The starting design is a 78-residue helical minibinder that rests its second and third helices against a sheet and a neighbouring helix of its target, an ester cyclase.

Target sequence: MTSGTDEAVAREAVEGFYRAFEQKSVELLAKVVTPDWQYIPEPRGATRGPGQMVQIFHDIATALPDMKVEILDLLVHGNRIGVRAEISGTQTGELLGIDASSKHVKFAIHSFHQMRGNLIEITWHLEDWLSLFRQLGQVPKILERP

Starting binder sequence: MHPLIKKALETLDYFIKKGEEEGNGFLYLSASAVKPFVEFMVDLDDMDDPKHLEFARKLIKELLDKLREYYAEWRAEQ

This is the structural model for those sequences.
């Protein structure tokens, strides 16, 4: 391991990161990210740090209370980590303006993380909203653009 | 630029253009969100490393296959 981040350290951090998302817990997230952690793209009205996730975790808890995240692949290069993962859950509450459907959904998420020591300081994230909305049978009006 | 990345970006530009031309905002926004993520791959990976290349290949395939499937299905419904 001649990189800036040990692979075992990286995996532990990323596992903790997604555990926090499964549990919808800012407290758990704060254990694996830096106090000035940046989430890119930033949530509306966000400030830096794990506290910026309060509303998103609340929304996830409403929409997908049983959400699970499975890491499919993880690559460490220097102090950066690439992750391929999969979310699954049952939509039992409103999600992005779409009424509860009781449908089971499964869709990809991808992220890159930049480490500072043992903690994540920046996360670039991408969710496969296309697959999600196709499974729900709707596209929120805000995402419809020519 | 590695050919895998170049081809991926060309495909995304195509979908962005099609989203605009055909009034499909979901396609436009989805492809527009994916493009910077693929561009980031250029900064992250040493594409001569087989491990990095394989990771990039899997990631790009996953991102693009969903757009291709969606567009094909949407076009068929028009």

All structures here are computed, and every outcome reflects a prediction about the interface, not a measured affinity.

From the binder's second helix, Phe37 lies on the target strands bearing His110, Phe112, Trp124 and Leu126, while Phe26 meets a hydrophobic patch around target Leu130. From the third helix, Phe55 covers the sheet near target Leu75 and Gly82. Binder Glu62 forms a salt bridge with target Arg84, and binder Glu69 and Glu73 both pair with target Arg134.

## Candidate 1: Phe37 to Met

Changing Phe37 to Met leaves predicted affinity about the same. The phenylalanine ring touches target His110, Ser111, Phe112, Trp124, His125 and Leu126, and methionine reaches all but His125. Its long, flexible side chain apparently covers this surface nearly as well. The starting design remains the best so far.

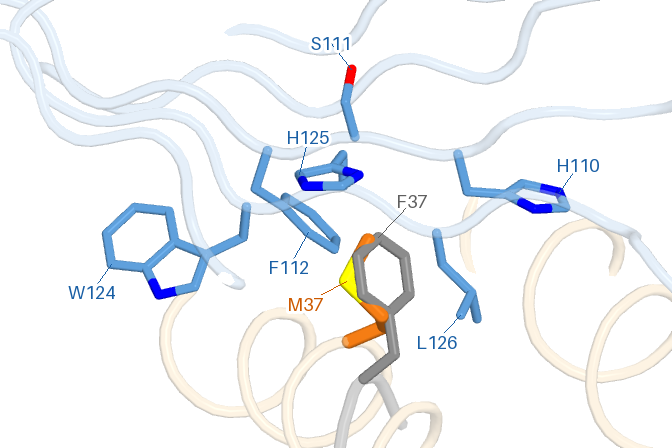
Phe37 to Met, with the old side chain in gray, the new one in orange, and target residues including His110, Phe112 and Trp124 in blue. Throughout, dashed lines are the polar contacts of just the one model drawn; the text follows the consensus of the predictions, so the two can differ.

## Candidate 2: Lys66 to Ser

With Lys66 mutated to Ser in the third helix, predicted affinity rises. Lysine only grazes target Asp128, Leu130 and Ser131, whereas serine forms a hydrogen bond with Asp128. A short, well-placed hydroxyl probably suits this loop residue better than a mobile charge. Ser66 is carried forward.

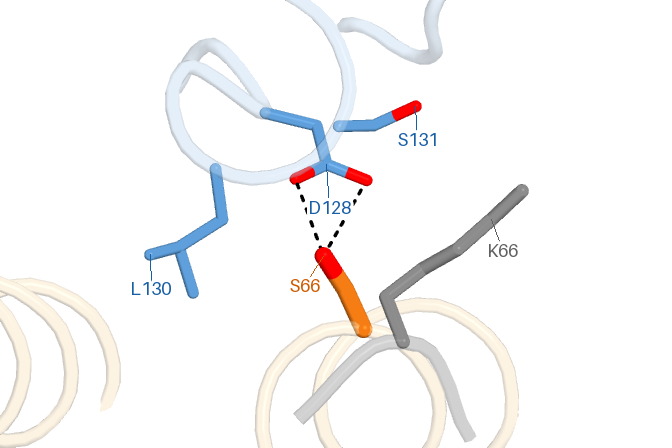
Lys66 to Ser beside target Asp128, Leu130 and Ser131.

## Candidate 3: Phe37 to Leu

Phe37 to Leu scores below the best design so far. Leucine keeps target His110, Phe112 and Leu126 but loses Ser111, Trp124 and His125. Although binder Val34 and Leu44 gain contacts, these do not seem to make up for its shorter reach, and Phe37 stays.

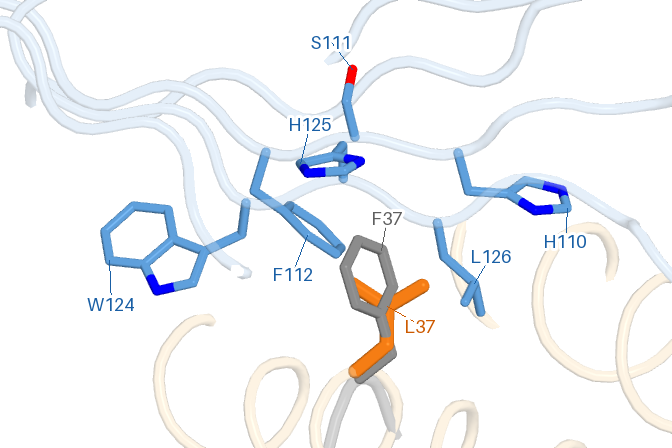
Phe37 to Leu against target His110, Phe112, Trp124 and Leu126.

## Candidate 4: Phe37 to Ala

Predicted affinity falls when Phe37 is mutated to Ala. Of the broad patch beneath the ring, the methyl group touches only target Phe112. Binder Leu59 also picks up Phe112, but much hydrophobic surface is presumably left uncovered. The mutation is dropped.

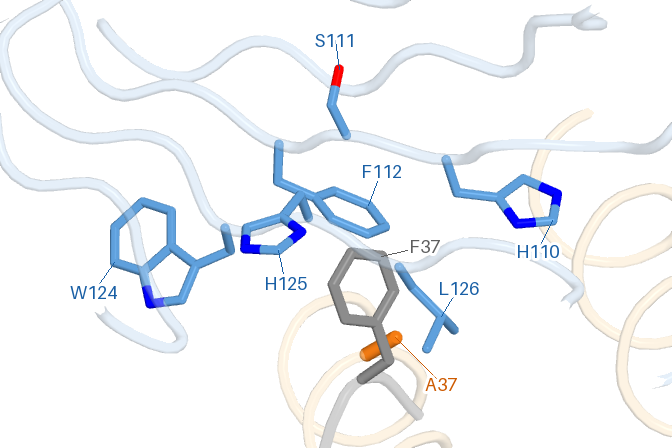
Phe37 to Ala, with target Phe112, Trp124 and their strand neighbours.

## Candidate 5: Phe37 to Ile and Phe40 to Lys

Together, Phe37 to Ile and Phe40 to Lys lower predicted affinity. Ile37 retains only target Leu126. One helical turn away, Lys40 keeps target Trp124 but gives up the ring's contacts with Arg80 and Phe112. Both mutations thin the packing on the sheet, so either could be responsible, and neither is kept.

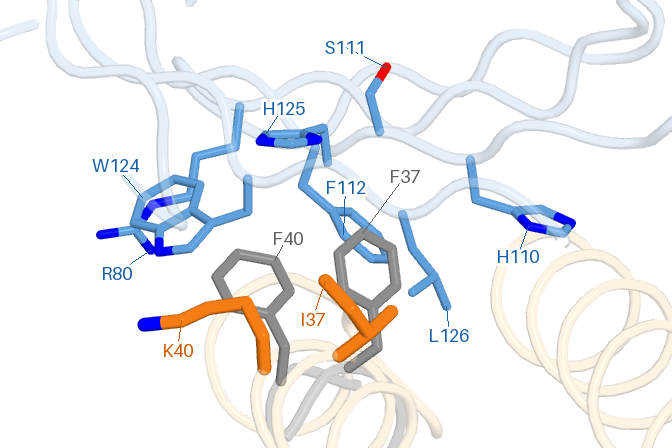
Phe37 to Ile and Phe40 to Lys near target Arg80, Phe112, Trp124 and Leu126.

## Candidate 6: Glu69 to Ser

Glu69 to Ser scores about level with the best design so far. The salt bridge to target Arg134 becomes a hydrogen bond, and binder Leu44 gains contact with target Phe112. The charge seems dispensable, perhaps because binder Glu73 pairs with the same arginine. Glu69 stays.

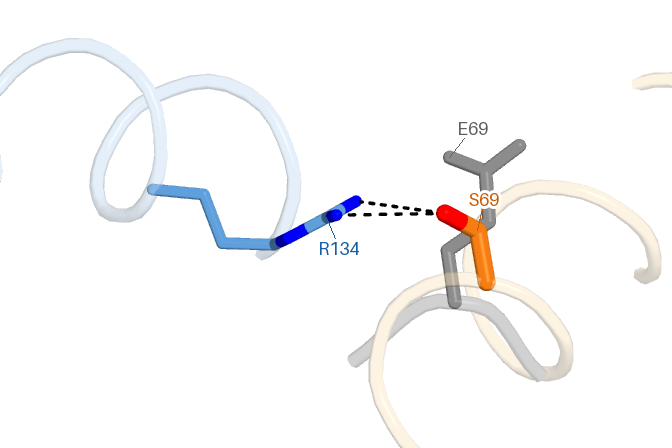
Glu69 to Ser opposite target Arg134.

## Candidate 7: Leu59 to Asn and Glu69 to Gln

Predicted affinity is lower for the combination of Leu59 to Asn and Glu69 to Gln. Asn59 keeps leucine's contacts with target Arg84 and His110 and adds a hydrogen bond to the histidine. Gln69 trades the salt bridge with target Arg134 for a hydrogen bond and packing, while binder Phe55 loses touch with target Arg84. Burying an amide at position 59 may cost more than its bond repays, but that mutation is not tested alone. The pair is dropped.

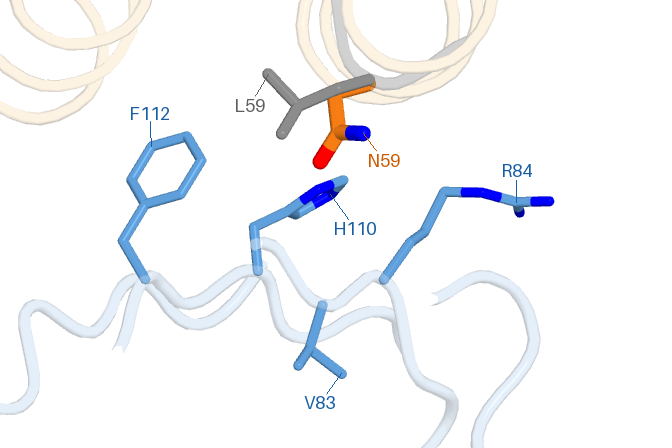
Leu59 to Asn among target Val83, Arg84, His110 and Phe112.

## Candidate 8: Lys58 to Asp

Mutating Lys58 to Asp makes predicted affinity fall sharply. The lysine lies against target Arg84, despite their like charges, and forms a salt bridge with target Asp73. The mutant cannot be placed reliably on the target, so repulsion from Asp73 is only a plausible explanation. Lys58 is retained.

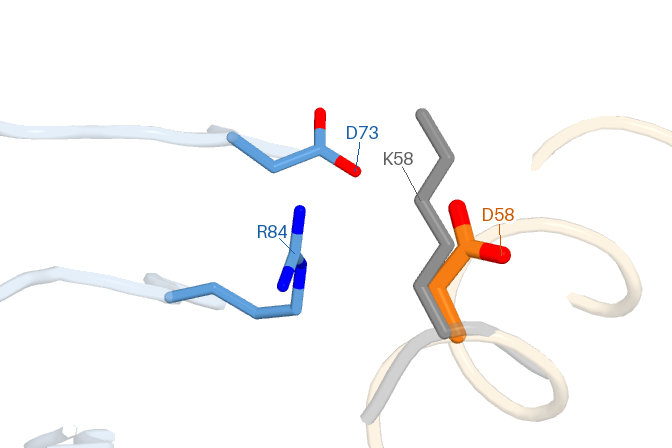
Lys58 to Asp, with target Asp73 and Arg84.

## Candidate 9: Glu73 to Gln

Predicted affinity hardly moves with Glu73 to Gln. A hydrogen bond replaces the salt bridge to target Arg134, suggesting that this arginine accepts a neutral polar partner when another binder glutamate is nearby. The best design so far is unchanged.

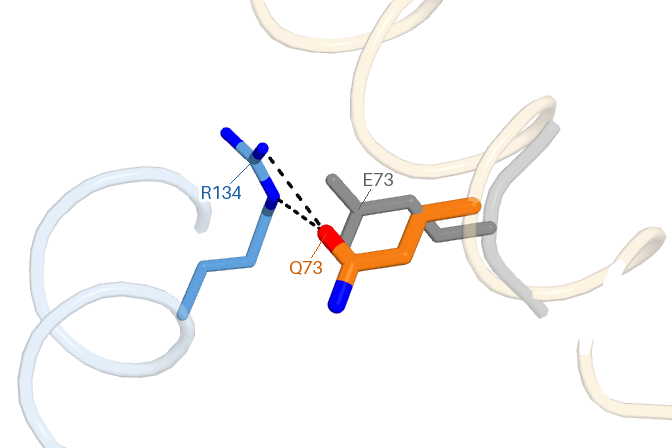
Glu73 to Gln beside target Arg134.

## Candidate 10: Phe26 to Leu

Phe26 to Leu scores above the best design so far. Leucine keeps the ring's contacts with target Leu130, Val139 and Leu143, though not Phe133, and its backbone forms a hydrogen bond with that of Leu143. The smaller side chain may let the main chains approach more closely. Binder Leu44 also gains contact with target Phe112. Leu26 is carried forward.

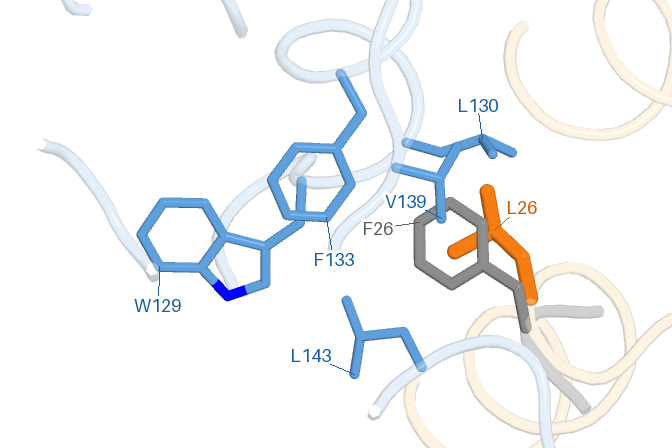
Phe26 to Leu among target Leu130, Phe133, Val139 and Leu143.

## Candidate 11: Phe55 to Glu

With Phe55 changed to Glu, predicted affinity is far lower. The ring spans target Asp73, Leu75, Gly82, Val83 and Arg84, while the mutant yields no trustworthy model of the complex. Glutamate probably removes a hydrophobic cover from the sheet and brings a like charge toward Asp73. Phe55 stays.

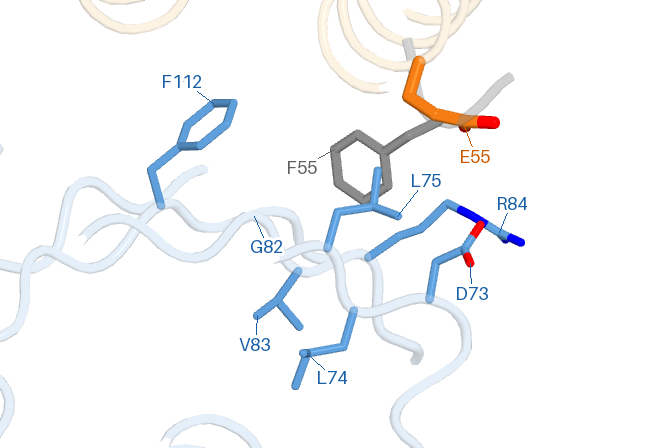
Phe55 to Glu, with target Asp73, Leu75, Gly82 and Arg84.

## Candidate 12: His52 to Tyr and Glu62 to Gln

Pairing His52 to Tyr with Glu62 to Gln leaves predicted affinity essentially unchanged. Tyr52 keeps target Leu75 but loses His77. Where Glu62 has a salt bridge to target Arg84 and a hydrogen bond to His110, glutamine hydrogen-bonds to the arginine and rests against the histidine. New contacts from binder Asp46, Phe55 and Lys58 may offset any loss. Neither mutation is adopted.

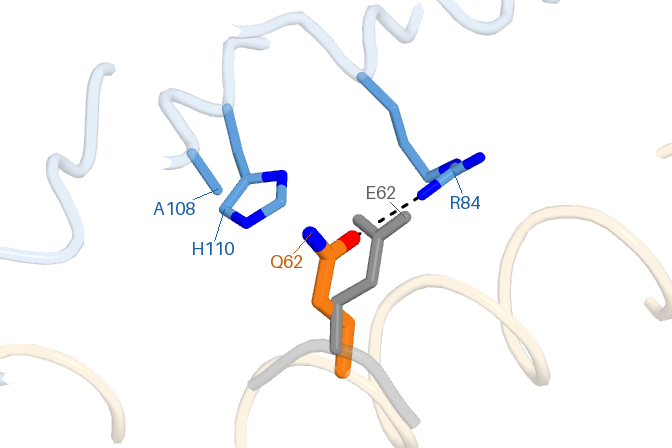
Glu62 to Gln near target Arg84, Ala108 and His110.

## Candidate 13: Glu62 to Trp

Glu62 to Trp scores far below the best design so far. The indole spreads over target Leu72, Arg84, Glu86, Ala108 and His110, but the salt bridge to Arg84 and hydrogen bond to His110 disappear. Wider contact seems a poor substitute for satisfying these polar groups, and Glu62 stays.

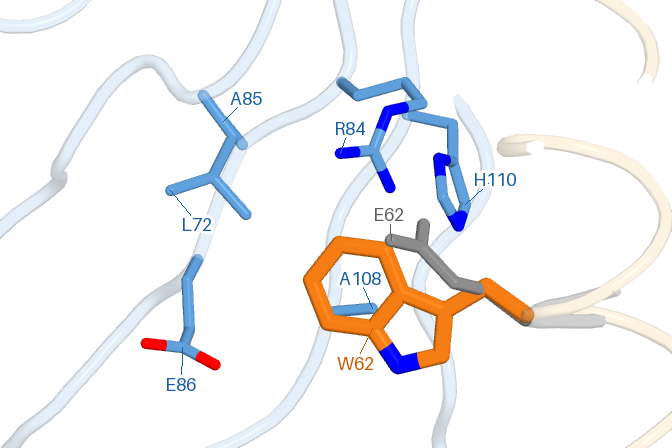
Glu62 to Trp among target Leu72, Arg84, Glu86 and His110.

## Candidate 14: Glu62 to Tyr

Changing Glu62 to Tyr lowers predicted affinity. Tyrosine touches target Ala108, His110 and Asp128 and hydrogen-bonds to Asp128, but it gives up glutamate's bonds to Arg84 and His110. The new bond may explain why the loss is smaller than with tryptophan. The mutation is set aside.

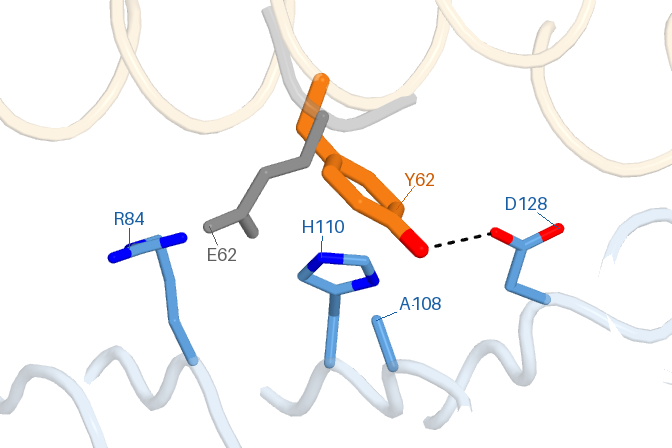
Glu62 to Tyr, with target Arg84, Ala108, His110 and Asp128.

## Candidate 15: Phe37 to Val

When Phe37 is mutated to Val, predicted affinity falls steeply. Valine reaches only target Phe112 and Leu126. Like leucine, alanine and isoleucine, it misses Trp124, which methionine retains, so reach across the sheet appears to matter. The contacts do not explain why the penalty exceeds alanine's. Phe37 is kept.

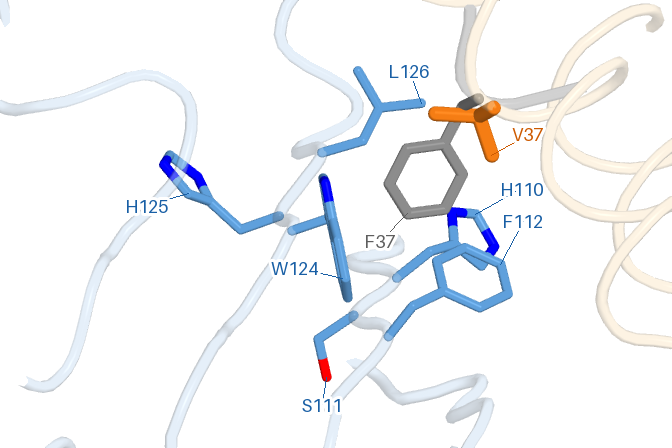
Phe37 to Val over target His110, Phe112, Trp124 and Leu126.

## Candidate 16: Leu63 to Glu

Leu63 to Glu makes little difference to predicted affinity. Glutamate preserves the packing against target His110 and Leu126 and adds a hydrogen bond to His110. However, it sits near the like charge of target Asp128, and binder Tyr70 loses contact with target Arg134. These effects may cancel, and the mutation is not adopted.

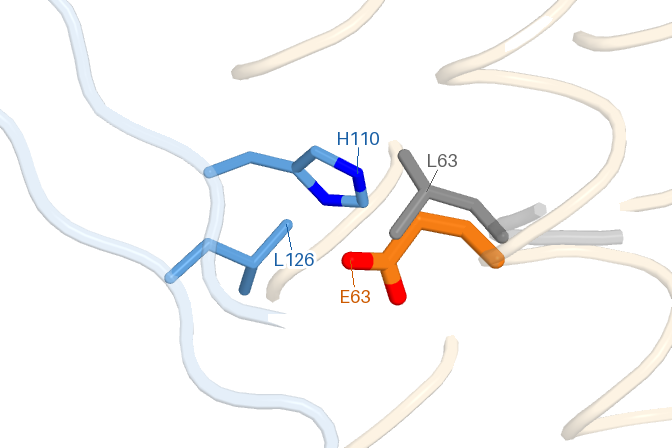
Leu63 to Glu beside target His110 and Leu126.

## Candidate 17: Asp45 to Phe

With Asp45 mutated to Phe, predicted affinity is much higher. The aspartate, in the loop after the binder's second helix, makes no lasting contact with the target. Phenylalanine lies against target Leu75, His77, Arg80, Ile81, Gly82 and Phe112, where glycine's lack of a side chain probably leaves room for a ring. Binder Leu44 and Leu59 also gain contacts with target Trp124 and Phe112, respectively. Phe45 is carried forward.

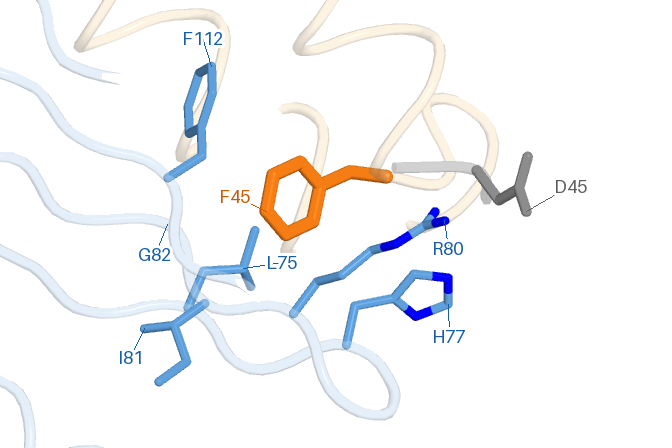
Asp45 to Phe among target Leu75, His77, Arg80, Gly82 and Phe112.

## Candidate 18: Phe40 to Thr and Leu63 to Asn

The combination of Phe40 to Thr and Leu63 to Asn scores above the best design so far. Phe40 at this stage touches only target Trp124, whereas threonine also meets Phe112. Asn63 exchanges packing on target His110 and Leu126 for a hydrogen bond to His110, without placing a negative charge near Asp128.

Elsewhere, the backbone of binder Leu44 gains a hydrogen bond to target Arg80 and binder Glu62 settles against target His110, while binder Lys51 and Leu59 lose touch with target Leu75 and Arg84, respectively. The gain may reflect a small adjustment of the whole interface and cannot be assigned to either mutation alone. Both are kept.

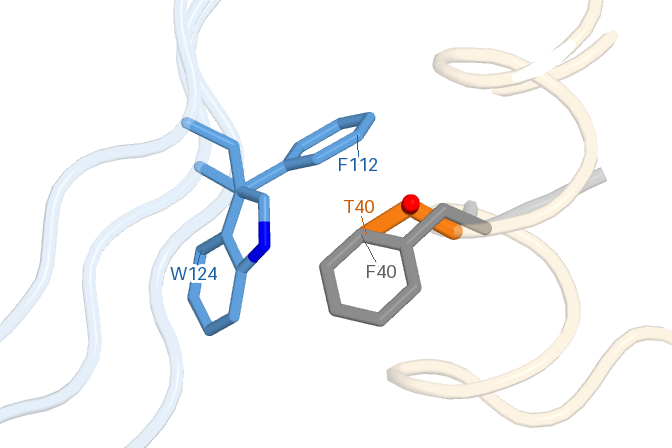
Phe40 to Thr beside target Phe112 and Trp124.

## What the target favors

Candidate 18 is the best design overall, with a confidently modelled interface and a predicted affinity far above the start. It carries Phe26 to Leu, Phe40 to Thr, Asp45 to Phe, Leu63 to Asn and Lys66 to Ser.

Final binder sequence: MHPLIKKALETLDYFIKKGEEEGNGLLYLSASAVKPFVETMVDLFDMDDPKHLEFARKLIKENLDSLREYYAEWRAEQ

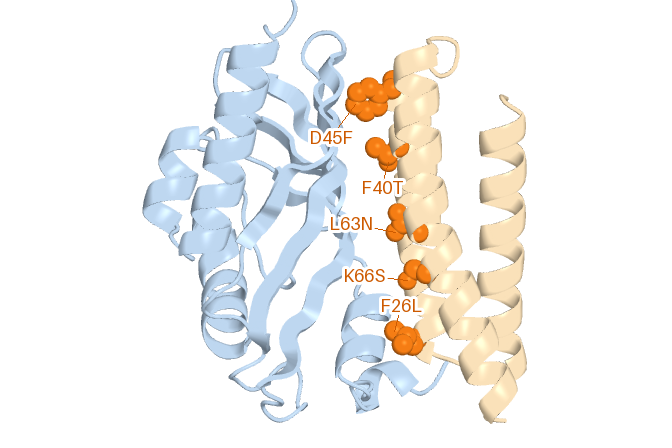
The whole final complex, with the target in pale blue, the binder in pale orange, and side chains that differ from the start as orange spheres.

The predictions favor broad hydrophobic cover of the target's sheet, supplied by phenylalanines at binder positions 37, 45 and 55. Methionine can stand in at 37. At position 26, facing the patch around target Leu130, leucine is preferred to the larger ring.

Around this core, they favor well-matched polar groups: lysine at binder position 58 near target Asp73, glutamate or possibly glutamine at 62 for target Arg84, and serine at 66 for target Asp128. Binder Thr40 and Asn63 are supported only as a pair, and either position 69 or 73 can offer target Arg134 a neutral hydrogen-bonding partner with little predicted change.

The predictions argue against short or branched aliphatic side chains at binder position 37, acidic residues at 55 and 58, and bulky aromatics at 62, where added surface comes at the cost of the polar bonds to target Arg84 and His110.